Substitutions in a minibinder against a carboxymuconolactone decarboxylase-like protein

The target was a carboxymuconolactone decarboxylase-like domain-containing protein from Bacillota.

Target sequence: MSYIDERKENGEMNKELVKSAPEIMKAFGDLHAEYTKESATTLVEKEMVALGISITIKCIPCMLAHITSFKKAGGTREQLVDVIKTCILMNGGPGTAYGAKALKMYDELD

Starting binder sequence: RSLEEMNAEELLEAVYRKHPIFRNMLIPDGDIAEYVEVFAAMGFAKLGGTPREFEELKRRLSPEEFFEENLRFVRALLA

In silico complex, binder last:
Amino acid sequence: MSYIDERKENGEMNKELVKSAPEIMKAFGDLHAEYTKESATTLVEKEMVALGISITIKCIPCMLAHITSFKKAGGTREQLVDVIKTCILMNGGPGTAYGAKALKMYDELD
Amino acid sequence: RSLEEMNAEELLEAVYRKHPIFRNMLIPDGDIAEYVEVFAAMGFAKLGGTPREFEELKRRLSPEEFFEENLRFVRALLA
Repeated sequence: MSYIDERKENGEMNKELVKSAPEIMKAFGDLHAEYTKESATTLVEKEMVALGISITIKCIPCMLAHITSFKKAGGTREQLVDVIKTCILMNGGPGTAYGAKALKMYDELD
Repeated sequence: RSLEEMNAEELLEAVYRKHPIFRNMLIPDGDIAEYVEVFAAMGFAKLGGTPREFEELKRRLSPEEFFEENLRFVRALLA
């Protein structure tokens, strides 16, 4: 199963989550909208931080979502490699394992 | 344009513009009515409705009536 397919499956599961818990999911959307406002960091830089965190906590759905928004914001493969270097420095083996997955996601997702 | 003048596609785009995270979590791939319903659940909750009441409304109304109510709930979400 490709990462494109996995991202689609996550979306289907999220529909049921929103219908089951609409208030908290609205609040989560509001939190995210506030976070993405123009600030001291660009959107690409914000997504690089989010990817570093997502890789570190080993959250595949988070990685899929943030690779998608990172690319949409204009994030480059070379910038992603630099995020992964930080994850390897800080996490060791898991940084390599999930870093490799993040690169594959970048190459597959558009 | 006013919310009342927007069609379903325009309303969905307005939701995604206001809440970009949902572009990644609820990627549109299918019937527009399914995504209108999802965001309508959020709008219905903003109006004080519960998930159970939302599902009861879905069972009671025809598909066409439910879709029109869902557009109203999405407008409430955006207001």

Everything said here about structures and binding comes from computational prediction, not from measurement.

Trial 1. Here's what Y35→D did to this binder: it raised predicted affinity. In the binder's third helix, Y35 had rested against target K15, and aspartate formed a salt bridge with it instead. Binder D29 also switched its salt bridge from target K8 to K15, though it came near the like-charged target E12. Pairing that lysine with acids probably helped. D35 entered the parent sequence.

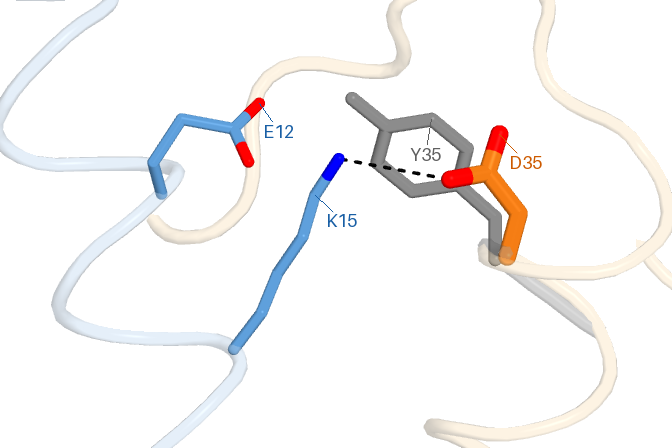
Y35→D beside target E12 and K15, with the old side chain gray, the new one orange and target residues blue. Only one of the repeated predictions is pictured each time, with dashes for its possible hydrogen bonds; the discussion ignores those that don't recur across predictions.

Trial 2. The modelled grip of the I27→L variant neither tightened nor loosened. In the binder loop after the second helix, isoleucine had touched target R7 and K8, while leucine touched only R7. The K8 contact seemed dispensable, and the parent sequence kept I27.

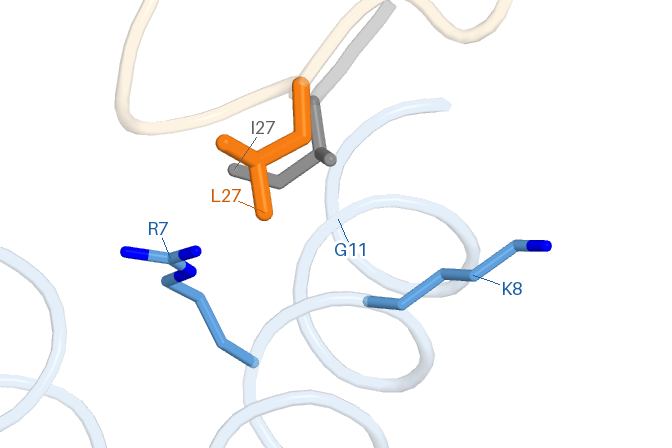
I27→L with target R7, K8 and G11.

Trial 3. The verdict on H19→W + M25→I was greatly improved predicted binding. The binder's loop tryptophan, like the histidine, lay against target G29 and hydrogen-bonded to D30. In the second helix, I25 kept the backbone hydrogen bond to target N14 but gave up methionine's packing on target M25 and F28, and binder N24 left target T68. These contacts did not explain the gain, and neither substitution could be credited alone. Both joined the parent sequence.

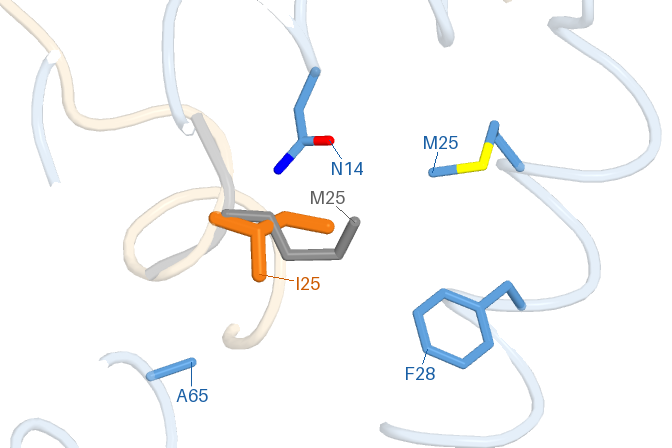
M25→I with target N14, M25, F28 and A65.

Trial 4. The effect of I25→F on predicted binding was negative. Phenylalanine preserved the backbone bond to target N14 and added packing against target N14 and M25. Next door, however, binder N24 lost hydrogen bonds to target R7 and the A65 backbone, picking up a contact with T68. The ring may have fitted less well than isoleucine and shifted its neighbor. I25 stayed.

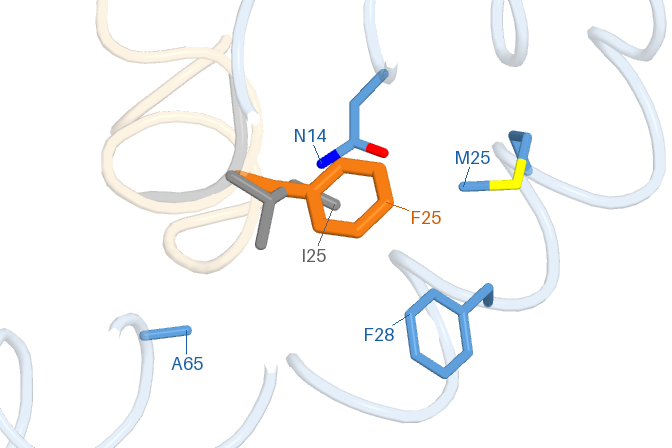
I25→F with target N14, M25, F28 and A65.

Trial 5. E37→R + M42→R sharply lowered predicted affinity, and the binder could no longer be placed reliably on the target. In its third helix, E37 had formed a salt bridge with target K19, while M42 had nestled against target V18, P22 and K26. Either arginine could have met repulsion from a lysine, so this trial could not divide the blame. The pair was discarded.

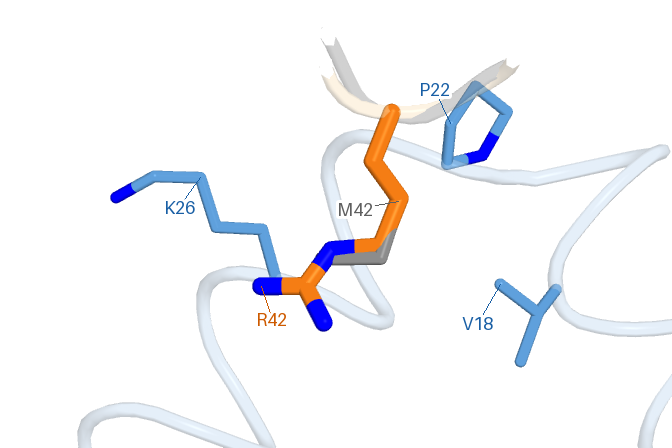
M42→R with target V18, P22 and K26.

Trial 6. With E34→D + E37→G, the computed grip stayed about the same. Binder D34, also in the third helix, retained both the salt bridge to target K15 and the unfavorable closeness to E12. Glycine at 37 gave up the packing and salt bridge with target K19, suggesting that neither was essential. The parent sequence was unchanged.

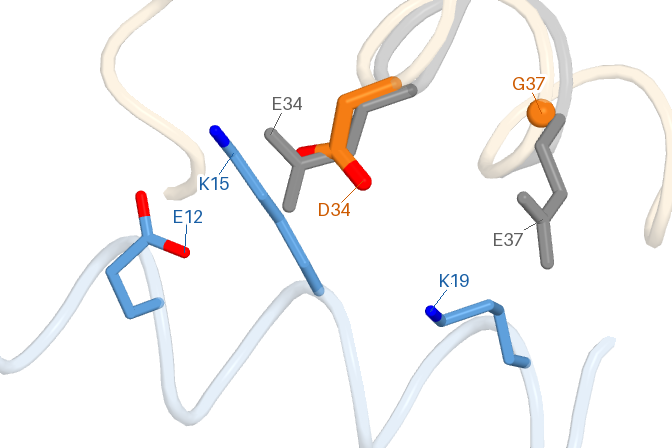
E34→D + E37→G with target E12, K15 and K19.

Trial 7. The verdict on P20→I + F22→Y was much weaker predicted binding. Both sat in the binder's second helix. P20 had grazed target H32, and isoleucine found no lasting partner. F22 had lain against target G29, whereas tyrosine only brushed V18. Binder N24 also lost its hold on target A65 and one hydrogen bond to R7. The helix seemed to have been unseated, and neither substitution was kept.

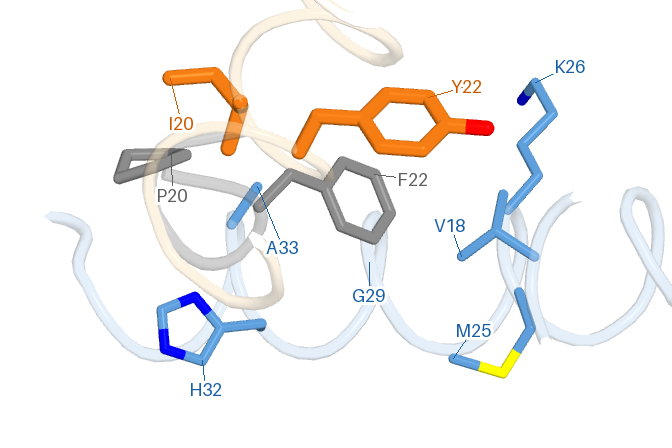
P20→I + F22→Y with target V18, M25, K26, G29, H32 and A33.

Trial 8. The predicted effect of W19→K + F22→Y was strongly negative. Binder K19 traded tryptophan's contact with target G29 for one with A33, and its hydrogen bond with D30 for a salt bridge. Y22 stayed on G29 and hydrogen-bonded to the backbone of target M25 and K26, while binder M42 shifted from target P22 to M25. A glycine leaves a flat patch that suits rings, so losing W19 may have hurt. Tyrosine, present in two poor pairs, was also suspect. Both were dropped.

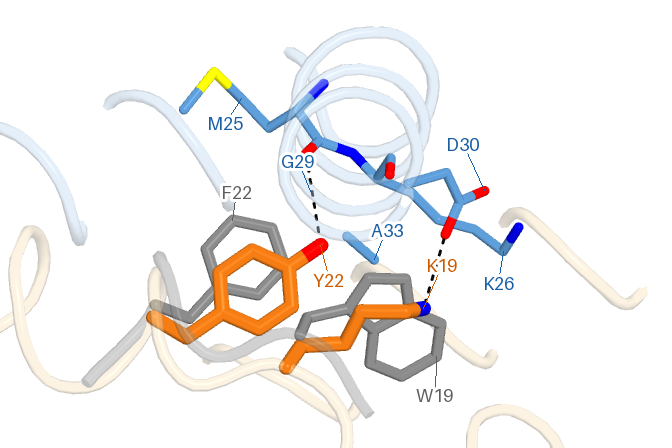
W19→K + F22→Y with target M25, K26, G29, D30 and A33.

Trial 9. Here's what I25→V + E37→H did: it lowered predicted affinity. Binder H37 still touched target K19, but the salt bridge passed to binder E34, which also approached the like-charged target E16. V25 kept the backbone bond to target N14, yet binder N24 lost its hydrogen bonds to target R7 and A65. Since removing E37 had been tolerated in trial 6, the smaller valine was the likelier cause. The parent sequence stood.

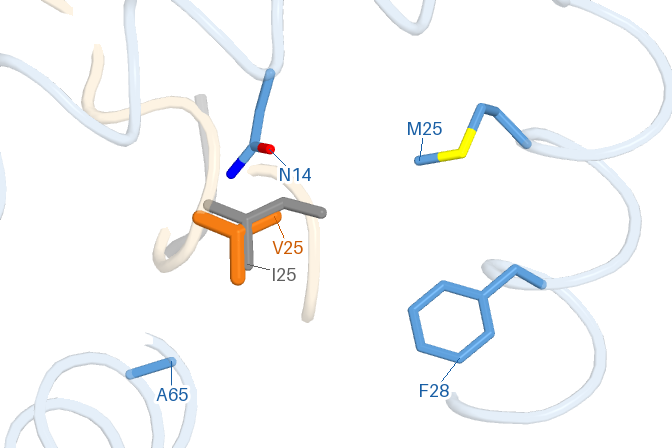
I25→V with target N14, M25, F28 and A65.

Trial 10. The modelled grip of the W19→F + I25→T variant loosened greatly. Binder F19 lay on target G29 and D30 but could not donate tryptophan's hydrogen bond. T25 left target N14 for A65 and T68 and hydrogen-bonded to K72, while binder N24 again lost its bonds to target R7 and A65. The polar threonine may have favored a different seating of the helix, though its share was not isolated. Neither was retained.

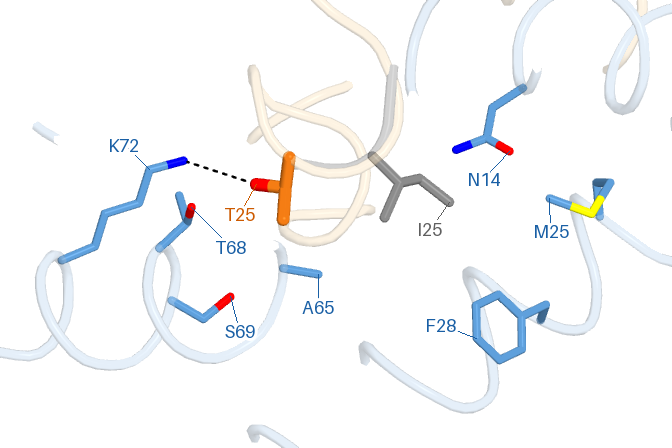
I25→T with target N14, M25, F28, A65, T68, S69 and K72.

Trial 11. The verdict on M42→R alone was greatly reduced predicted binding, with no dependable model of the complex. Methionine had covered target V18, P22 and K26, and arginine presumably forced a charge onto this largely nonpolar patch beside a lysine. This substitution was therefore enough to reproduce the loss in trial 5. M42 remained.

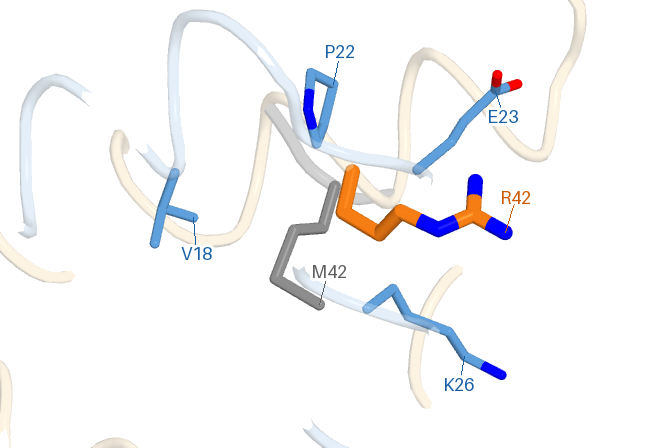
M42→R with target V18, P22, E23 and K26.

Trial 12. The effect of F22→T + N24→L on computed binding was negative. Binder T22 made no persistent contact where the ring had covered target G29. L24 leaned on target T68 and S69, losing all of asparagine's hydrogen bonds to R7 and the A65 backbone. Either loss could have mattered, and the pair was set aside.

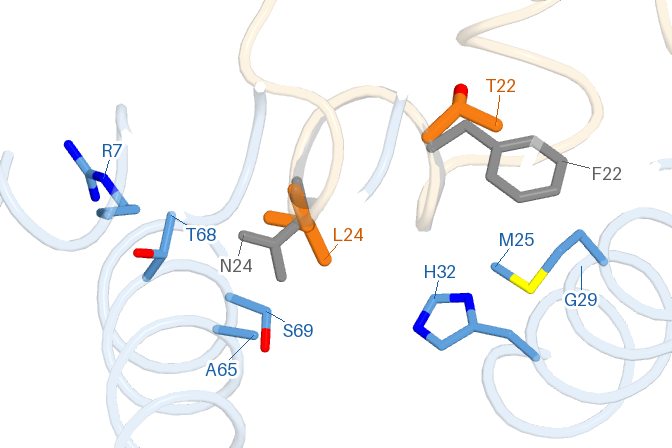
F22→T + N24→L with target R7, M25, G29, H32, A65, T68 and S69.

Trial 13. P51→Y + L77→E lowered predicted affinity. In the binder's fourth helix, P51 had touched target P22, whereas tyrosine lay against target K19 and S20. In the fifth, E77 kept leucine's contact with target K26 and added a salt bridge, and binder W19 reached that lysine too. The extra charge pair apparently did not make up for replacing two nonpolar residues. The parent sequence kept both originals.

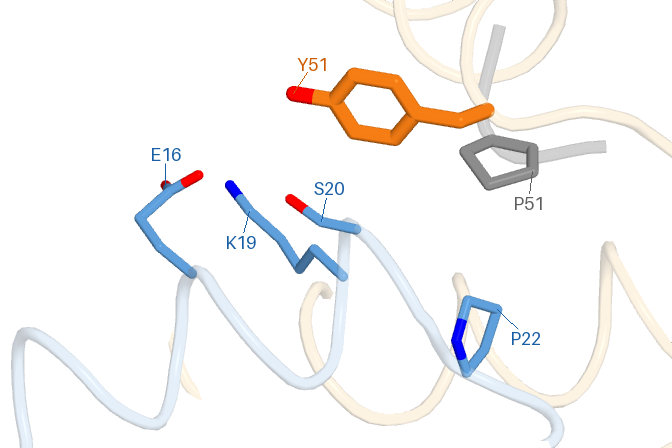
P51→Y with target E16, K19, S20 and P22.

Trial 14. The I25→D + L26→K variant was predicted to grip far more loosely. Binder D25 touched target G11 and N14, with a side-chain hydrogen bond to N14 replacing the backbone one. At the end of the second helix, L26 had packed against target N14 and K15, but lysine made no stable contact, perhaps repelled by K15. Binder N24 lost target A65 and one bond to R7, bonding to S69 instead. Both substitutions were discarded.

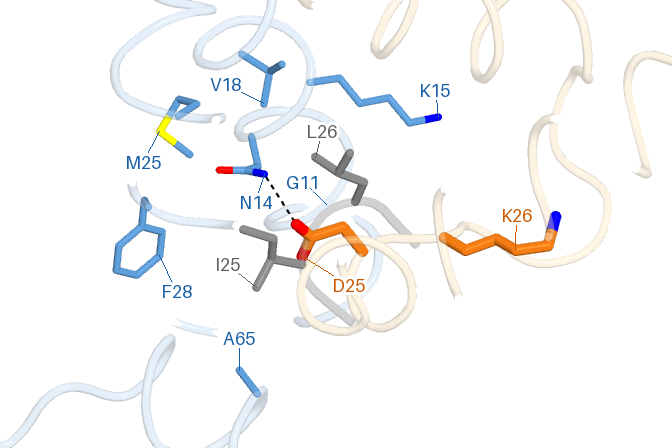
I25→D + L26→K with target G11, N14, K15, V18, M25, F28 and A65.

Trial 15. The verdict on N24→E + E34→W was essentially unchanged predicted binding. Binder E24 lost target A65 but kept the backbone bond to R7 and formed salt bridges with R7 and K72. W34 gave up the salt bridge to target K15 and the repulsion from E12, packing on both instead. The backbones of binder L26 and I27 also gained hydrogen bonds to K15. Gains and losses may have balanced, and the parent sequence stayed as it was.

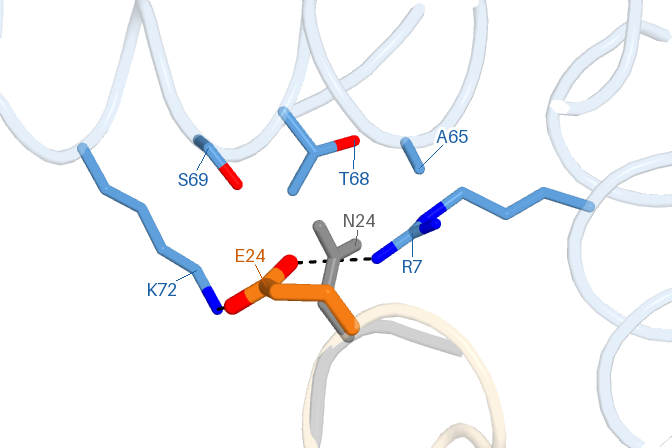
N24→E with target R7, A65, T68, S69 and K72.

Trial 16. The effect of F22→E + D35→E on predicted binding was strongly negative. Binder E22 left target G29 to hydrogen-bond with H32, and E35 lost the salt bridge to target K15. Binder I21 slid from target F28 toward Y35 and T36, while binder N24 let go of target R7. A charge in place of the ring plausibly displaced the second helix, though the two effects were not separated. Neither was kept.

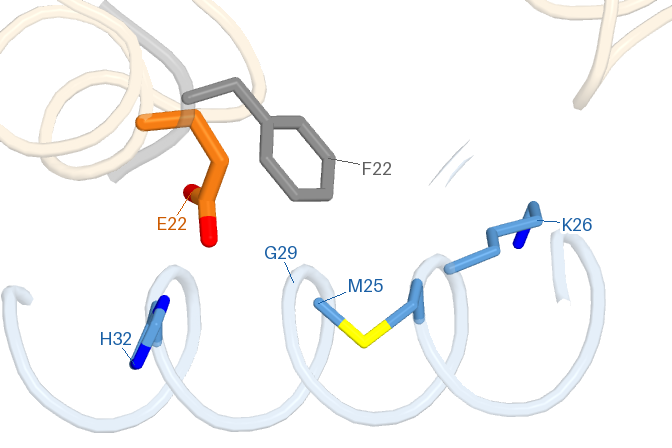
F22→E with target M25, K26, G29 and H32.

Trial 17. Here's what I21→L + F39→I did: it raised predicted affinity. In the binder's second helix, leucine kept isoleucine's contacts with target F28 and H32 and added G29. Binder W19 gained target K26, and F22 gained target M25, although binder D35 lost its salt bridge to target K15. Position 39, in the third helix, made no lasting target contact before or after. Closer nonpolar packing was a plausible cause, but an indirect contribution from I39 remained possible. Both were carried forward.

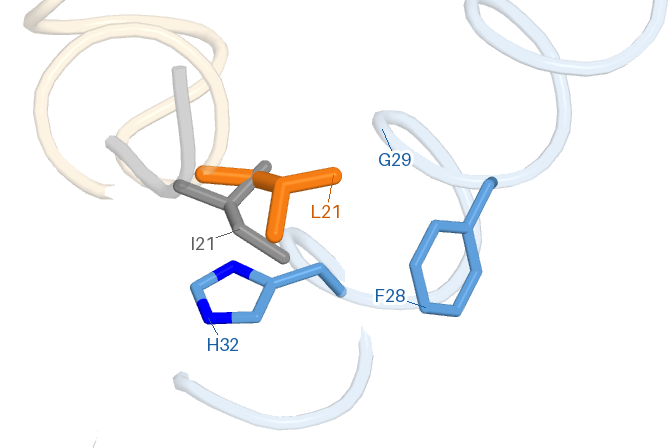
I21→L with target F28, G29 and H32.

The best design overall carried H19→W + I21→L + M25→I + Y35→D + F39→I. It was predicted to bind far better than the starting binder, with a confidently modelled interface.

Final binder sequence: RSLEEMNAEELLEAVYRKWPLFRNILIPDGDIAEDVEVIAAMGFAKLGGTPREFEELKRRLSPEEFFEENLRFVRALLA

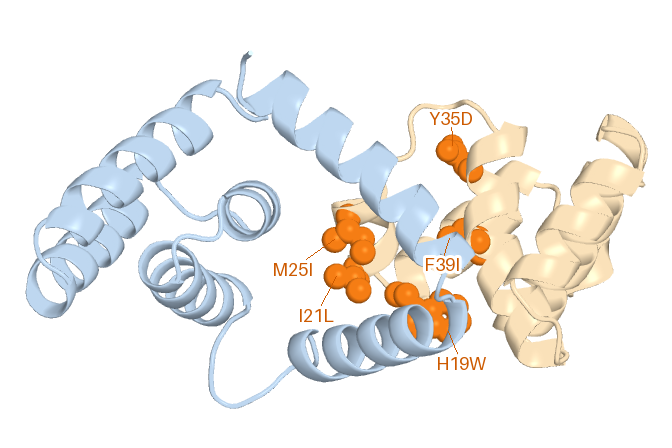
The whole final complex, with the target pale blue, the binder pale orange and side chains that differ from the start as orange spheres.

So what did this target want? The predictions favored nonpolar cover over target M25, F28, G29 and H32, supplied by binder W19, L21 and F22, with the tryptophan also hydrogen-bonding to target D30. Every variant that replaced F22 fared worse, though each carried a second substitution. They also favored methionine at binder position 42, against target V18, P22 and K26, where arginine alone was severely damaging.

Binder position 25 did best with isoleucine, as variants with larger, smaller or polar replacements all disturbed its neighbor N24. Position 24 appeared to need a polar side chain able to engage target R7, and leucine suited binder position 26 beside target N14 and K15. Aspartate was preferred to tyrosine at binder position 35, even though its salt bridge did not persist, while positions 27, 34 and 37 tolerated some change.

Above all, the predictions argued against putting charges on the nonpolar contacts or unseating the binder's second helix, even in exchange for a new hydrogen bond or salt bridge.